Designing a minibinder against a CYTH domain-containing protein

The target, a CYTH domain-containing protein from Pseudomonadota: MNGSTPKYAHAEIERRWLVDLPAAGSLDGLPCCVIDDLYVADTRLRLRRMEDAASTVVFKFCKKYGGEDISEAIANLYLTEAQYRTLSGLPGQRVRKRRYAIAGGALDIYGGVSSLAIFEIEFATVAEAVSYRPPAFARVEVTRDPAYSGAALAVSRGVPAR

The starting binder, 76 residues long: MDDDLYLVIKRDGKQQIWRIGLDGKVISERVASASSPIRLSDSRESETPDSDSGGYSIAFYFGSKIEVDDDLDEER

In silico complex, binder last:
Amino acid sequence: MNGSTPKYAHAEIERRWLVDLPAAGSLDGLPCCVIDDLYVADTRLRLRRMEDAASTVVFKFCKKYGGEDISEAIANLYLTEAQYRTLSGLPGQRVRKRRYAIAGGALDIYGGVSSLAIFEIEFATVAEAVSYRPPAFARVEVTRDPAYSGAALAVSRGVPAR
Amino acid sequence: MDDDLYLVIKRDGKQQIWRIGLDGKVISERVASASSPIRLSDSRESETPDSDSGGYSIAFYFGSKIEVDDDLDEER
């Protein structure tokens, strides 16, 4: 781990559920942002542009180090717009989603032929993750379902591969 | 020991070498010929390139200082 993981990498401990949108109530007034992701082809790299309602834009480049378990070491790079543009031409799968802050986590709504909503929440420790009981709108846990990984959703819910 | 992260992007005959600080931000950028060898000043290389398909590659390096033969900053 140490030889392949930089000091600024951190453990990401996360659980994810399919959402019953009617049960979540109104999303009006919640903090929200639009997320554009590029999952770089044949890699574990994700380039992200996030824009909130106040037009503040953040550019990130994420590398995943430890596979797909509940706890994974990740590194986040924070880019200028010029640096983002340098990477944005890389091949890969692109997806756009709207993210709402709710219930201590994030409710992501993916567009496409039919709406899909995913609730995800990050934990400080594995013990907290294991004991967590989700809100009622978080209906079907998909934490370990590869069809609902961000990369897989970029394929199924995004722009077709170019 | 150098704890910095380096991102190397090779495409179009050139390689961009980004040094990334502990806060995750790029602190310097260098450009060299894609054919120039990258030399690691410490044998504790921490990972291999992520991709080399479609005429480009991208790789991360940890725990080593990266050196490259000088054609940096020439024709930007």

The binder lays its strands across a hydrophobic surface formed by target Leu45, Phe61, Leu77, Leu87 and Leu90. On the target's helix, binder Trp18 rests against Gln83, Thr86 and Leu87. Binder Gly24 makes a backbone hydrogen bond with target Tyr78, and binder Glu47 forms a salt bridge with target Lys63. The target's N-terminal loop contributes Pro6, Lys7 and Tyr8.

All structures and changes in binding here come from computation, not measurement. Each trial mutates the best binder so far, called the parent.

Trial 1. Leu5Tyr + Arg11Leu replaces a leucine lying against target Tyr8 and an arginine hydrogen-bonded to the backbone of target Thr86. The variant is predicted to bind more tightly and becomes the parent. Tyr5 touches target Leu77 as well as Tyr8, Leu11 settles on target Gly89 and Leu90, and binder Gln16 now meets target Thr86. Added nonpolar contact probably outweighs the lost hydrogen bond, though neither mutation can be credited alone.

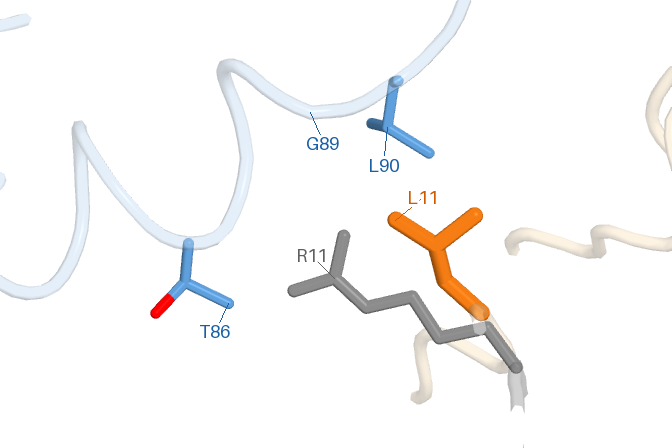
Arg11Leu beside target Thr86, Gly89 and Leu90, with the old side chain gray, the new one orange and target residues blue. The close-ups each come from a single predicted structure, whose polar contacts are dashed; only those that persist from model to model count as bonds in the text.

Trial 2. In the parent, Leu11 covers target Gly89 and Leu90, and Glu29 hydrogen-bonds to target Gln83. Leu11Pro + Glu29Arg is predicted to bind far more weakly. No reliable pose emerges, so new contacts cannot be read. Proline lacks a backbone NH and may disrupt the first strand, while arginine may fail to replace the glutamate's hydrogen bond.

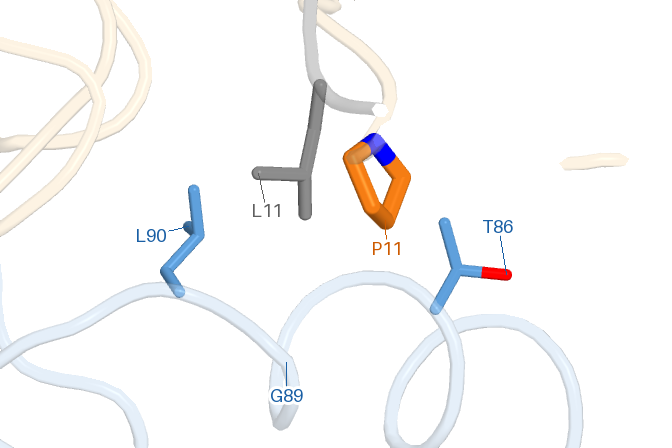
Leu11Pro laid onto the parent's pose, with target Thr86, Gly89 and Leu90.

Trial 3. Leu11Glu + Tyr56Phe + Ile58Gly changes residues that all touch target Leu90. Leu11 also meets target Gly89, and Ile58 target Leu45, while Tyr56 touches target Pro91 and hydrogen-bonds to the backbone of target Ala41. Predicted binding is much weaker, and the binder's placement is uncertain. A charge beside a hydrophobic patch and the removal of a strand's side chain are both plausible causes.

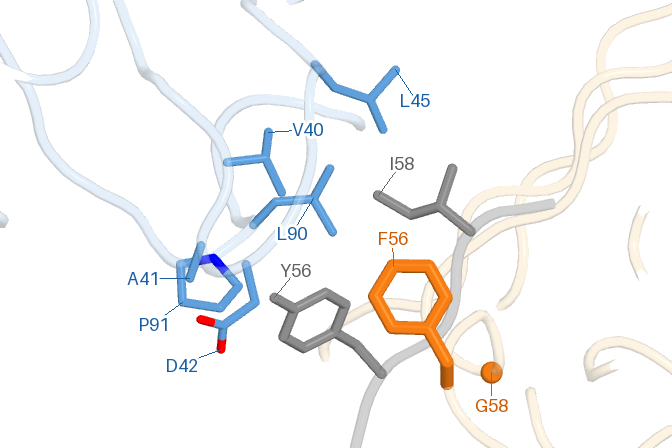
Tyr56Phe + Ile58Gly laid onto the parent's pose, near target Ala41, Leu45, Leu90 and Pro91.

Trial 4. Ser53Tyr enlarges a loop residue that only grazes target Asp42. Predicted binding is about the same, and the parent stays. The tyrosine finds no lasting partner, which suggests that this position lies outside the working interface.

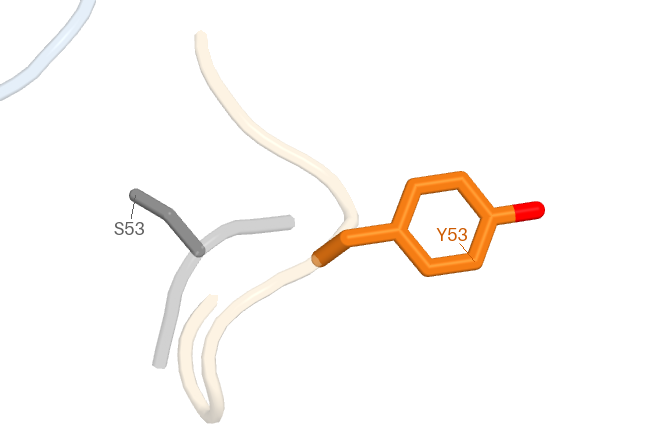
Ser53Tyr, with the parent laid onto the new pose and no target residue near enough to draw.

Trial 5. Tyr5Phe + Gly24Leu + Phe60Ile alters the tyrosine on target Tyr8 and Leu77, the glycine bonded to target Tyr78, and the phenylalanine on target Leu45 and Lys63. This design is predicted to bind far more weakly. Leu24 keeps the backbone bond and adds contact with target Tyr8 and Asn76, but Phe5 loses target Leu77, and Ile60 merely brushes target Lys63. Lost packing at position 60 is a likely cost, and the loop may also need glycine's flexibility.

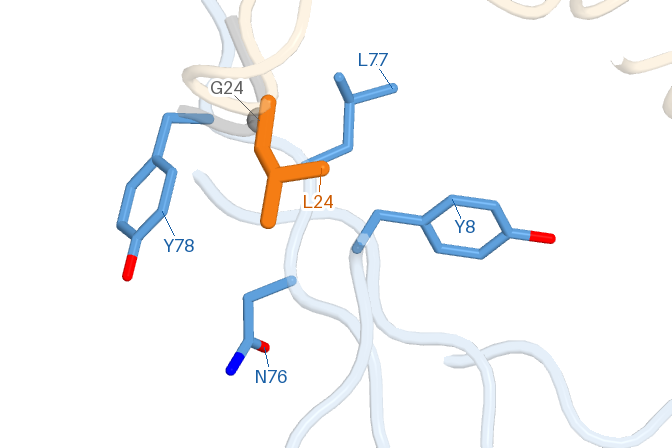
Gly24Leu with target Tyr8, Asn76, Leu77 and Tyr78.

Trial 6. Leu22Pro + Phe60Leu changes a loop leucine touching target Tyr8 and the ring on target Leu45 and Lys63. The pair is predicted to bind more weakly than the parent. Pro22 still meets target Tyr8, while Leu60 keeps target Lys63 and trades Leu45 for Leu77. Other contacts shift, with binder Ile58 leaving target Leu90 and gaining Phe61. Leucine may fill the ring's space poorly, although proline could also strain the loop.

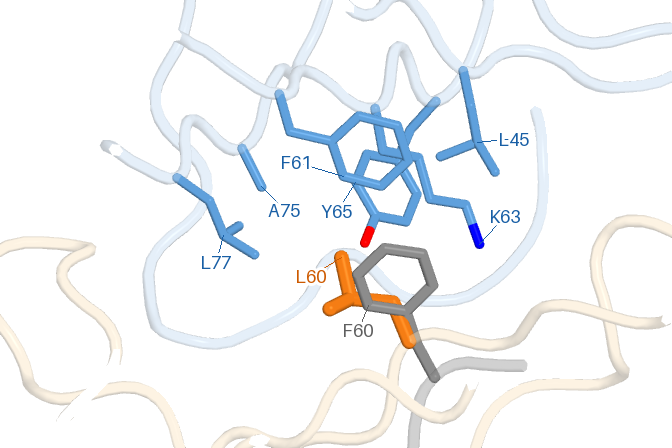
Phe60Leu among target Leu45, Phe61, Lys63 and Leu77.

Trial 7. Leu22Ala shortens that same loop residue beside target Tyr8. The prediction is essentially unchanged, so the parent is kept. Alanine still reaches target Tyr8, though binder Tyr5 loses target Leu77 and binder Phe62 loses target Tyr8. A large side chain appears unnecessary at position 22.

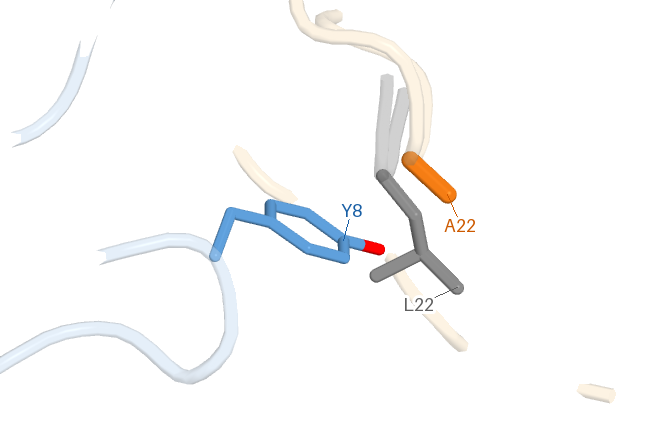
Leu22Ala next to target Tyr8.

Trial 8. Tyr5Leu + Phe60Leu + Phe62Trp replaces the rings that touch, respectively, target Tyr8 and Leu77, target Leu45 and Lys63, and target Pro6, Tyr8 and Tyr65. Weaker binding is predicted. Leu5 retains only target Tyr8 and Leu60 only target Lys63, while Trp62 lies along target Ser4, Thr5 and Pro6. Binder Ile58 again swaps target Leu90 for Phe61. That echo of trial 6 casts suspicion on Phe60Leu without isolating it.

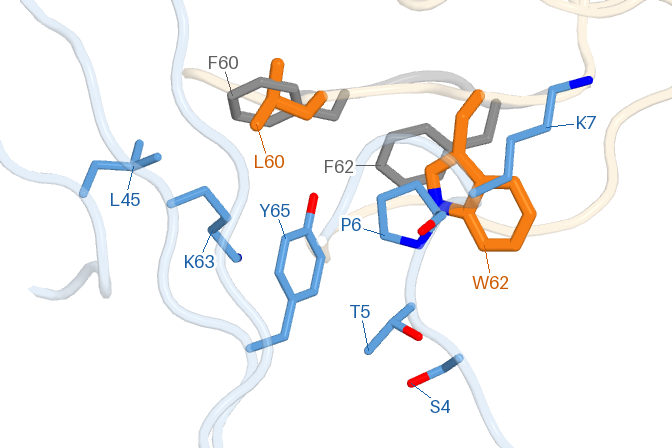
Phe60Leu + Phe62Trp with target Ser4, Thr5, Pro6, Leu45, Lys63 and Tyr65.

Trial 9. Binder Ile9 rests on target Leu87, Thr48 has no steady partner, and Phe60 sits on target Leu45 and Lys63. With Ile9Ser + Thr48Tyr + Phe60Leu, the design is predicted to bind far more weakly. Ser9 hardly reaches target Leu87, Tyr48 stays unengaged, and Leu60 again loses target Leu45. Binder Glu29 also loses its hydrogen bond to target Gln83. A small polar residue at position 9 probably compounds poorer packing at 60.

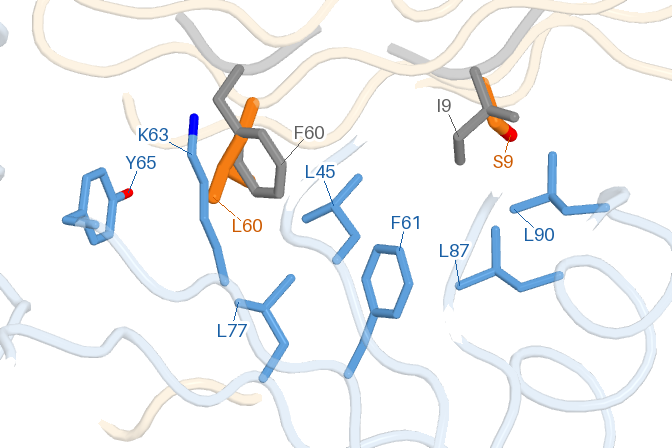
Ile9Ser + Phe60Leu with target Leu45, Phe61, Lys63, Leu77 and Leu87.

Trial 10. Phe62Met puts a flexible chain in place of the ring touching target Pro6, Tyr8 and Tyr65. The variant is predicted to bind about as tightly as the parent and is not adopted. Methionine holds only target Pro6, so the ring's other contacts seem to contribute little.

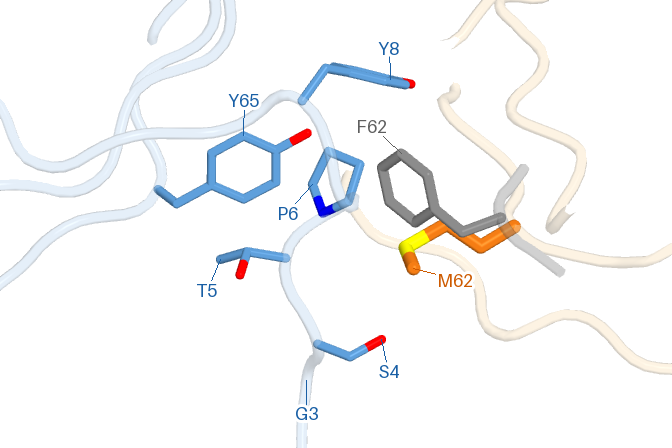
Phe62Met near target Pro6, Tyr8 and Tyr65.

Trial 11. Lys25Arg + Pro49Tyr + Tyr56Phe changes a lysine that skims target Tyr78, a proline with no stable contact, and the tyrosine that bonds to target Ala41 and lies on Leu90 and Pro91. The result is predicted to bind more tightly and becomes the parent. Arg25 leans on target Tyr78, and Tyr49 covers target Thr43 and Leu45. Phe56 gives up the hydrogen bond but adds target Val40 and Thr43. Elsewhere, binder Tyr5 trades target Leu77 for Pro6. Broader hydrophobic coverage is a likely reason, and removing proline from a strand may help, but the contributions cannot be separated.

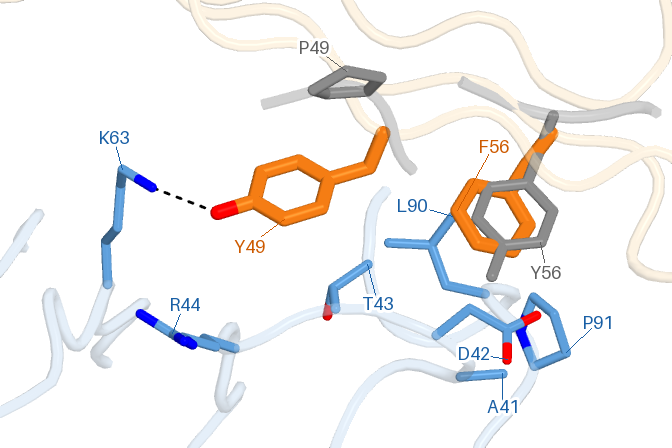
Pro49Tyr + Tyr56Phe with target Ala41, Thr43, Leu90 and Pro91.

Trial 12. Asp23Trp places a large ring at a loop position with no regular target contact. It is predicted to bind more weakly. The tryptophan only brushes target Tyr8 and Tyr78, while binder Gln16, Leu22 and Phe56 lose target Thr86, Lys7 and Thr43, respectively. Its bulk may nudge the binder out of place while burying little surface.

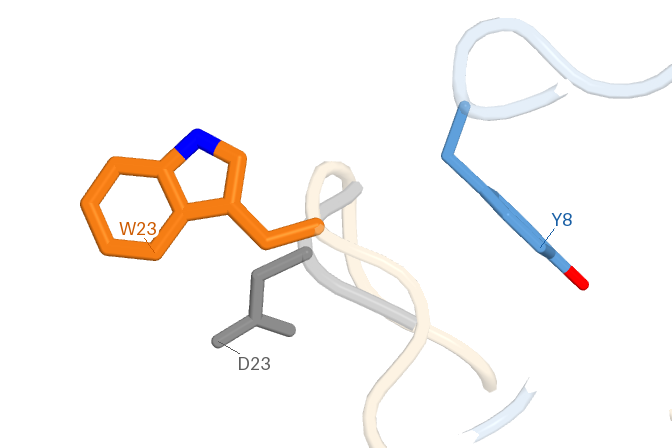
Asp23Trp beside target Tyr8.

Trial 13. Gln16Met + Tyr49Leu replaces the glutamine on target Thr86 and the tyrosine on target Thr43 and Leu45. Predicted binding weakens. Both new residues keep those partners, so the contacts offer little explanation, although farther away binder Tyr5 loses target Pro6 and Phe62 gains target Tyr8. Leucine may cover its patch less fully than a ring does.

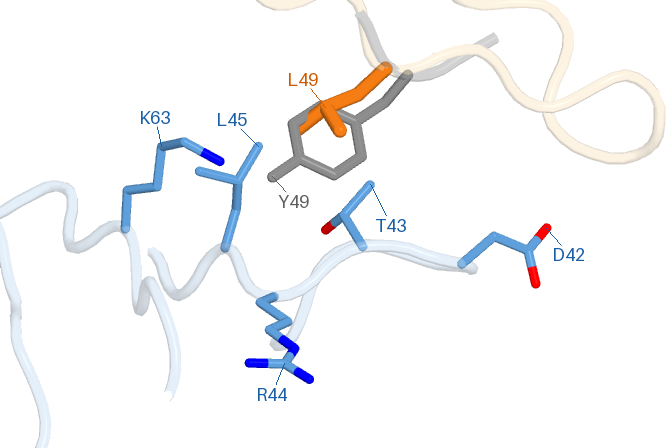
Tyr49Leu with target Thr43, Leu45 and Lys63.

Trial 14. Binder Asp3 has no steady partner, Leu7 touches target Phe61, and Leu11 covers target Gly89 and Leu90. Asp3Thr + Leu7Gly + Leu11Arg is predicted to bind far more weakly, and no dependable complex emerges. The starting design does dock with Arg11, so stripping the side chain from position 7 is the stronger suspect.

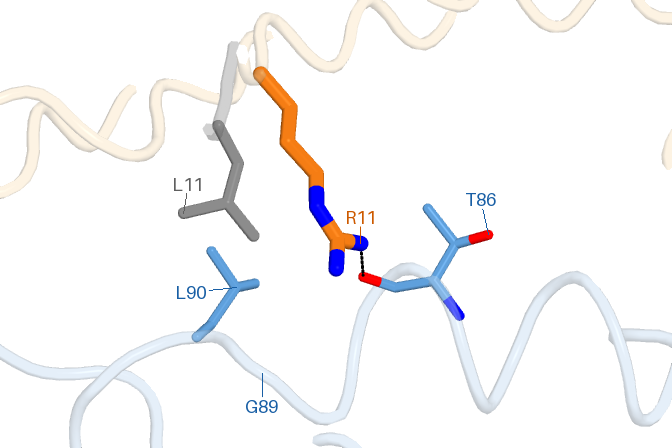
Leu11Arg laid onto the parent's pose, with target Thr86, Gly89 and Leu90.

Trial 15. Ile9Ser + Val26Ile + Glu47Leu alters the residues against target Leu87 and Gln83, along with the glutamate salt-bridged to target Lys63. Much weaker binding is predicted, with no well-defined pose. Ile9Ser again accompanies a large loss, as in trial 9, though removing the salt bridge could matter as much.

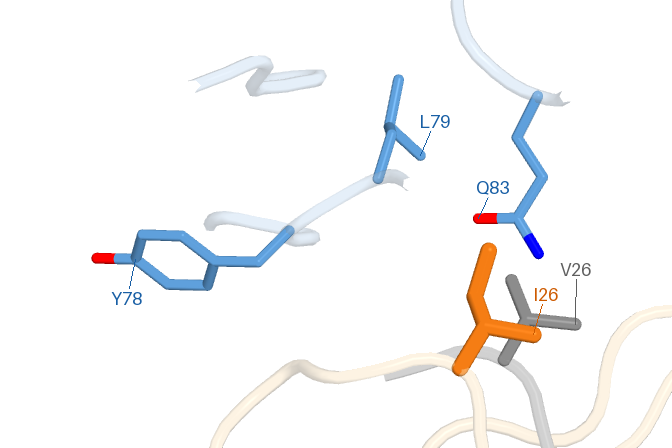
Val26Ile laid onto the parent's pose, near target Tyr78, Leu79 and Gln83.

Trial 16. Gly63Ala adds a methyl group to a binder strand position that makes no consistent target contact. The variant is predicted to bind more tightly and is kept. Alanine has no steady partner either, so contacts do not explain the gain. It may stiffen the strand carrying binder Phe56, Ile58, Phe60 and Phe62.

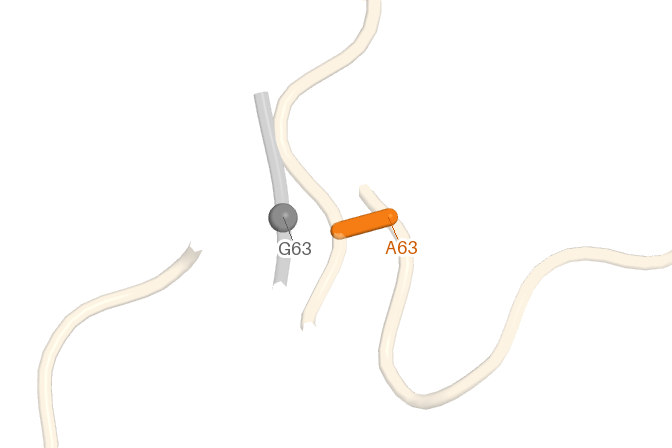
Gly63Ala, with no target residue close enough to draw.

The best design carries Leu5Tyr + Arg11Leu + Lys25Arg + Pro49Tyr + Tyr56Phe + Gly63Ala. It is predicted to bind far more tightly than the starting binder, through a confidently modelled interface.

Its sequence: MDDDYYLVIKLDGKQQIWRIGLDGRVISERVASASSPIRLSDSRESETYDSDSGGFSIAFYFASKIEVDDDLDEER

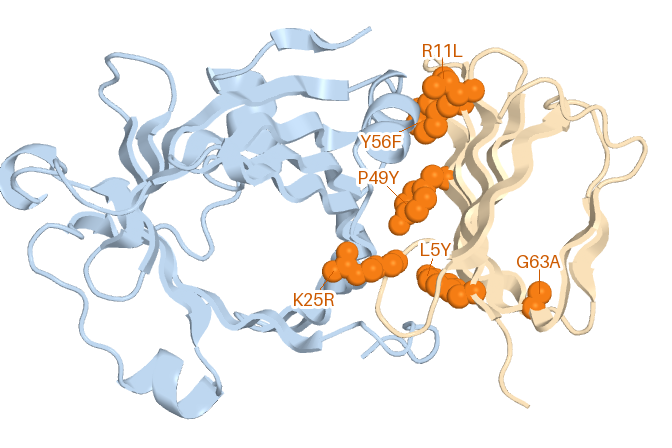
The final complex, with the target pale blue, the binder pale orange and side chains that differ from the start as orange spheres.

For this target, the predictions favor a broad hydrophobic face on well-formed strands. Aliphatic side chains at binder positions 7, 9, 11 and 58 cover target Phe61, Leu87, Leu90 and Leu45. Aromatic rings at 49, 56 and 60 suit the surface around target Val40, Thr43, Leu45 and Pro91, while binder Tyr5 and Arg25 meet target Tyr8 and Tyr78. Most of these preferences are inferred from combined mutations, whereas the advantage of alanine over glycine at 63 is seen on its own.

The best design also retains binder Trp18 on the target helix, the Gly24 backbone bond to target Tyr78, and Glu29 and Glu47 opposite target Gln83 and Lys63, although none is tested alone. Binder positions 22, 53 and 62 tolerate the single substitutions tried. The predictions argue against putting glycine, proline or polar residues into the hydrophobic strand positions, replacing the ring at 60 with an aliphatic chain, or adding a bulky ring at 23.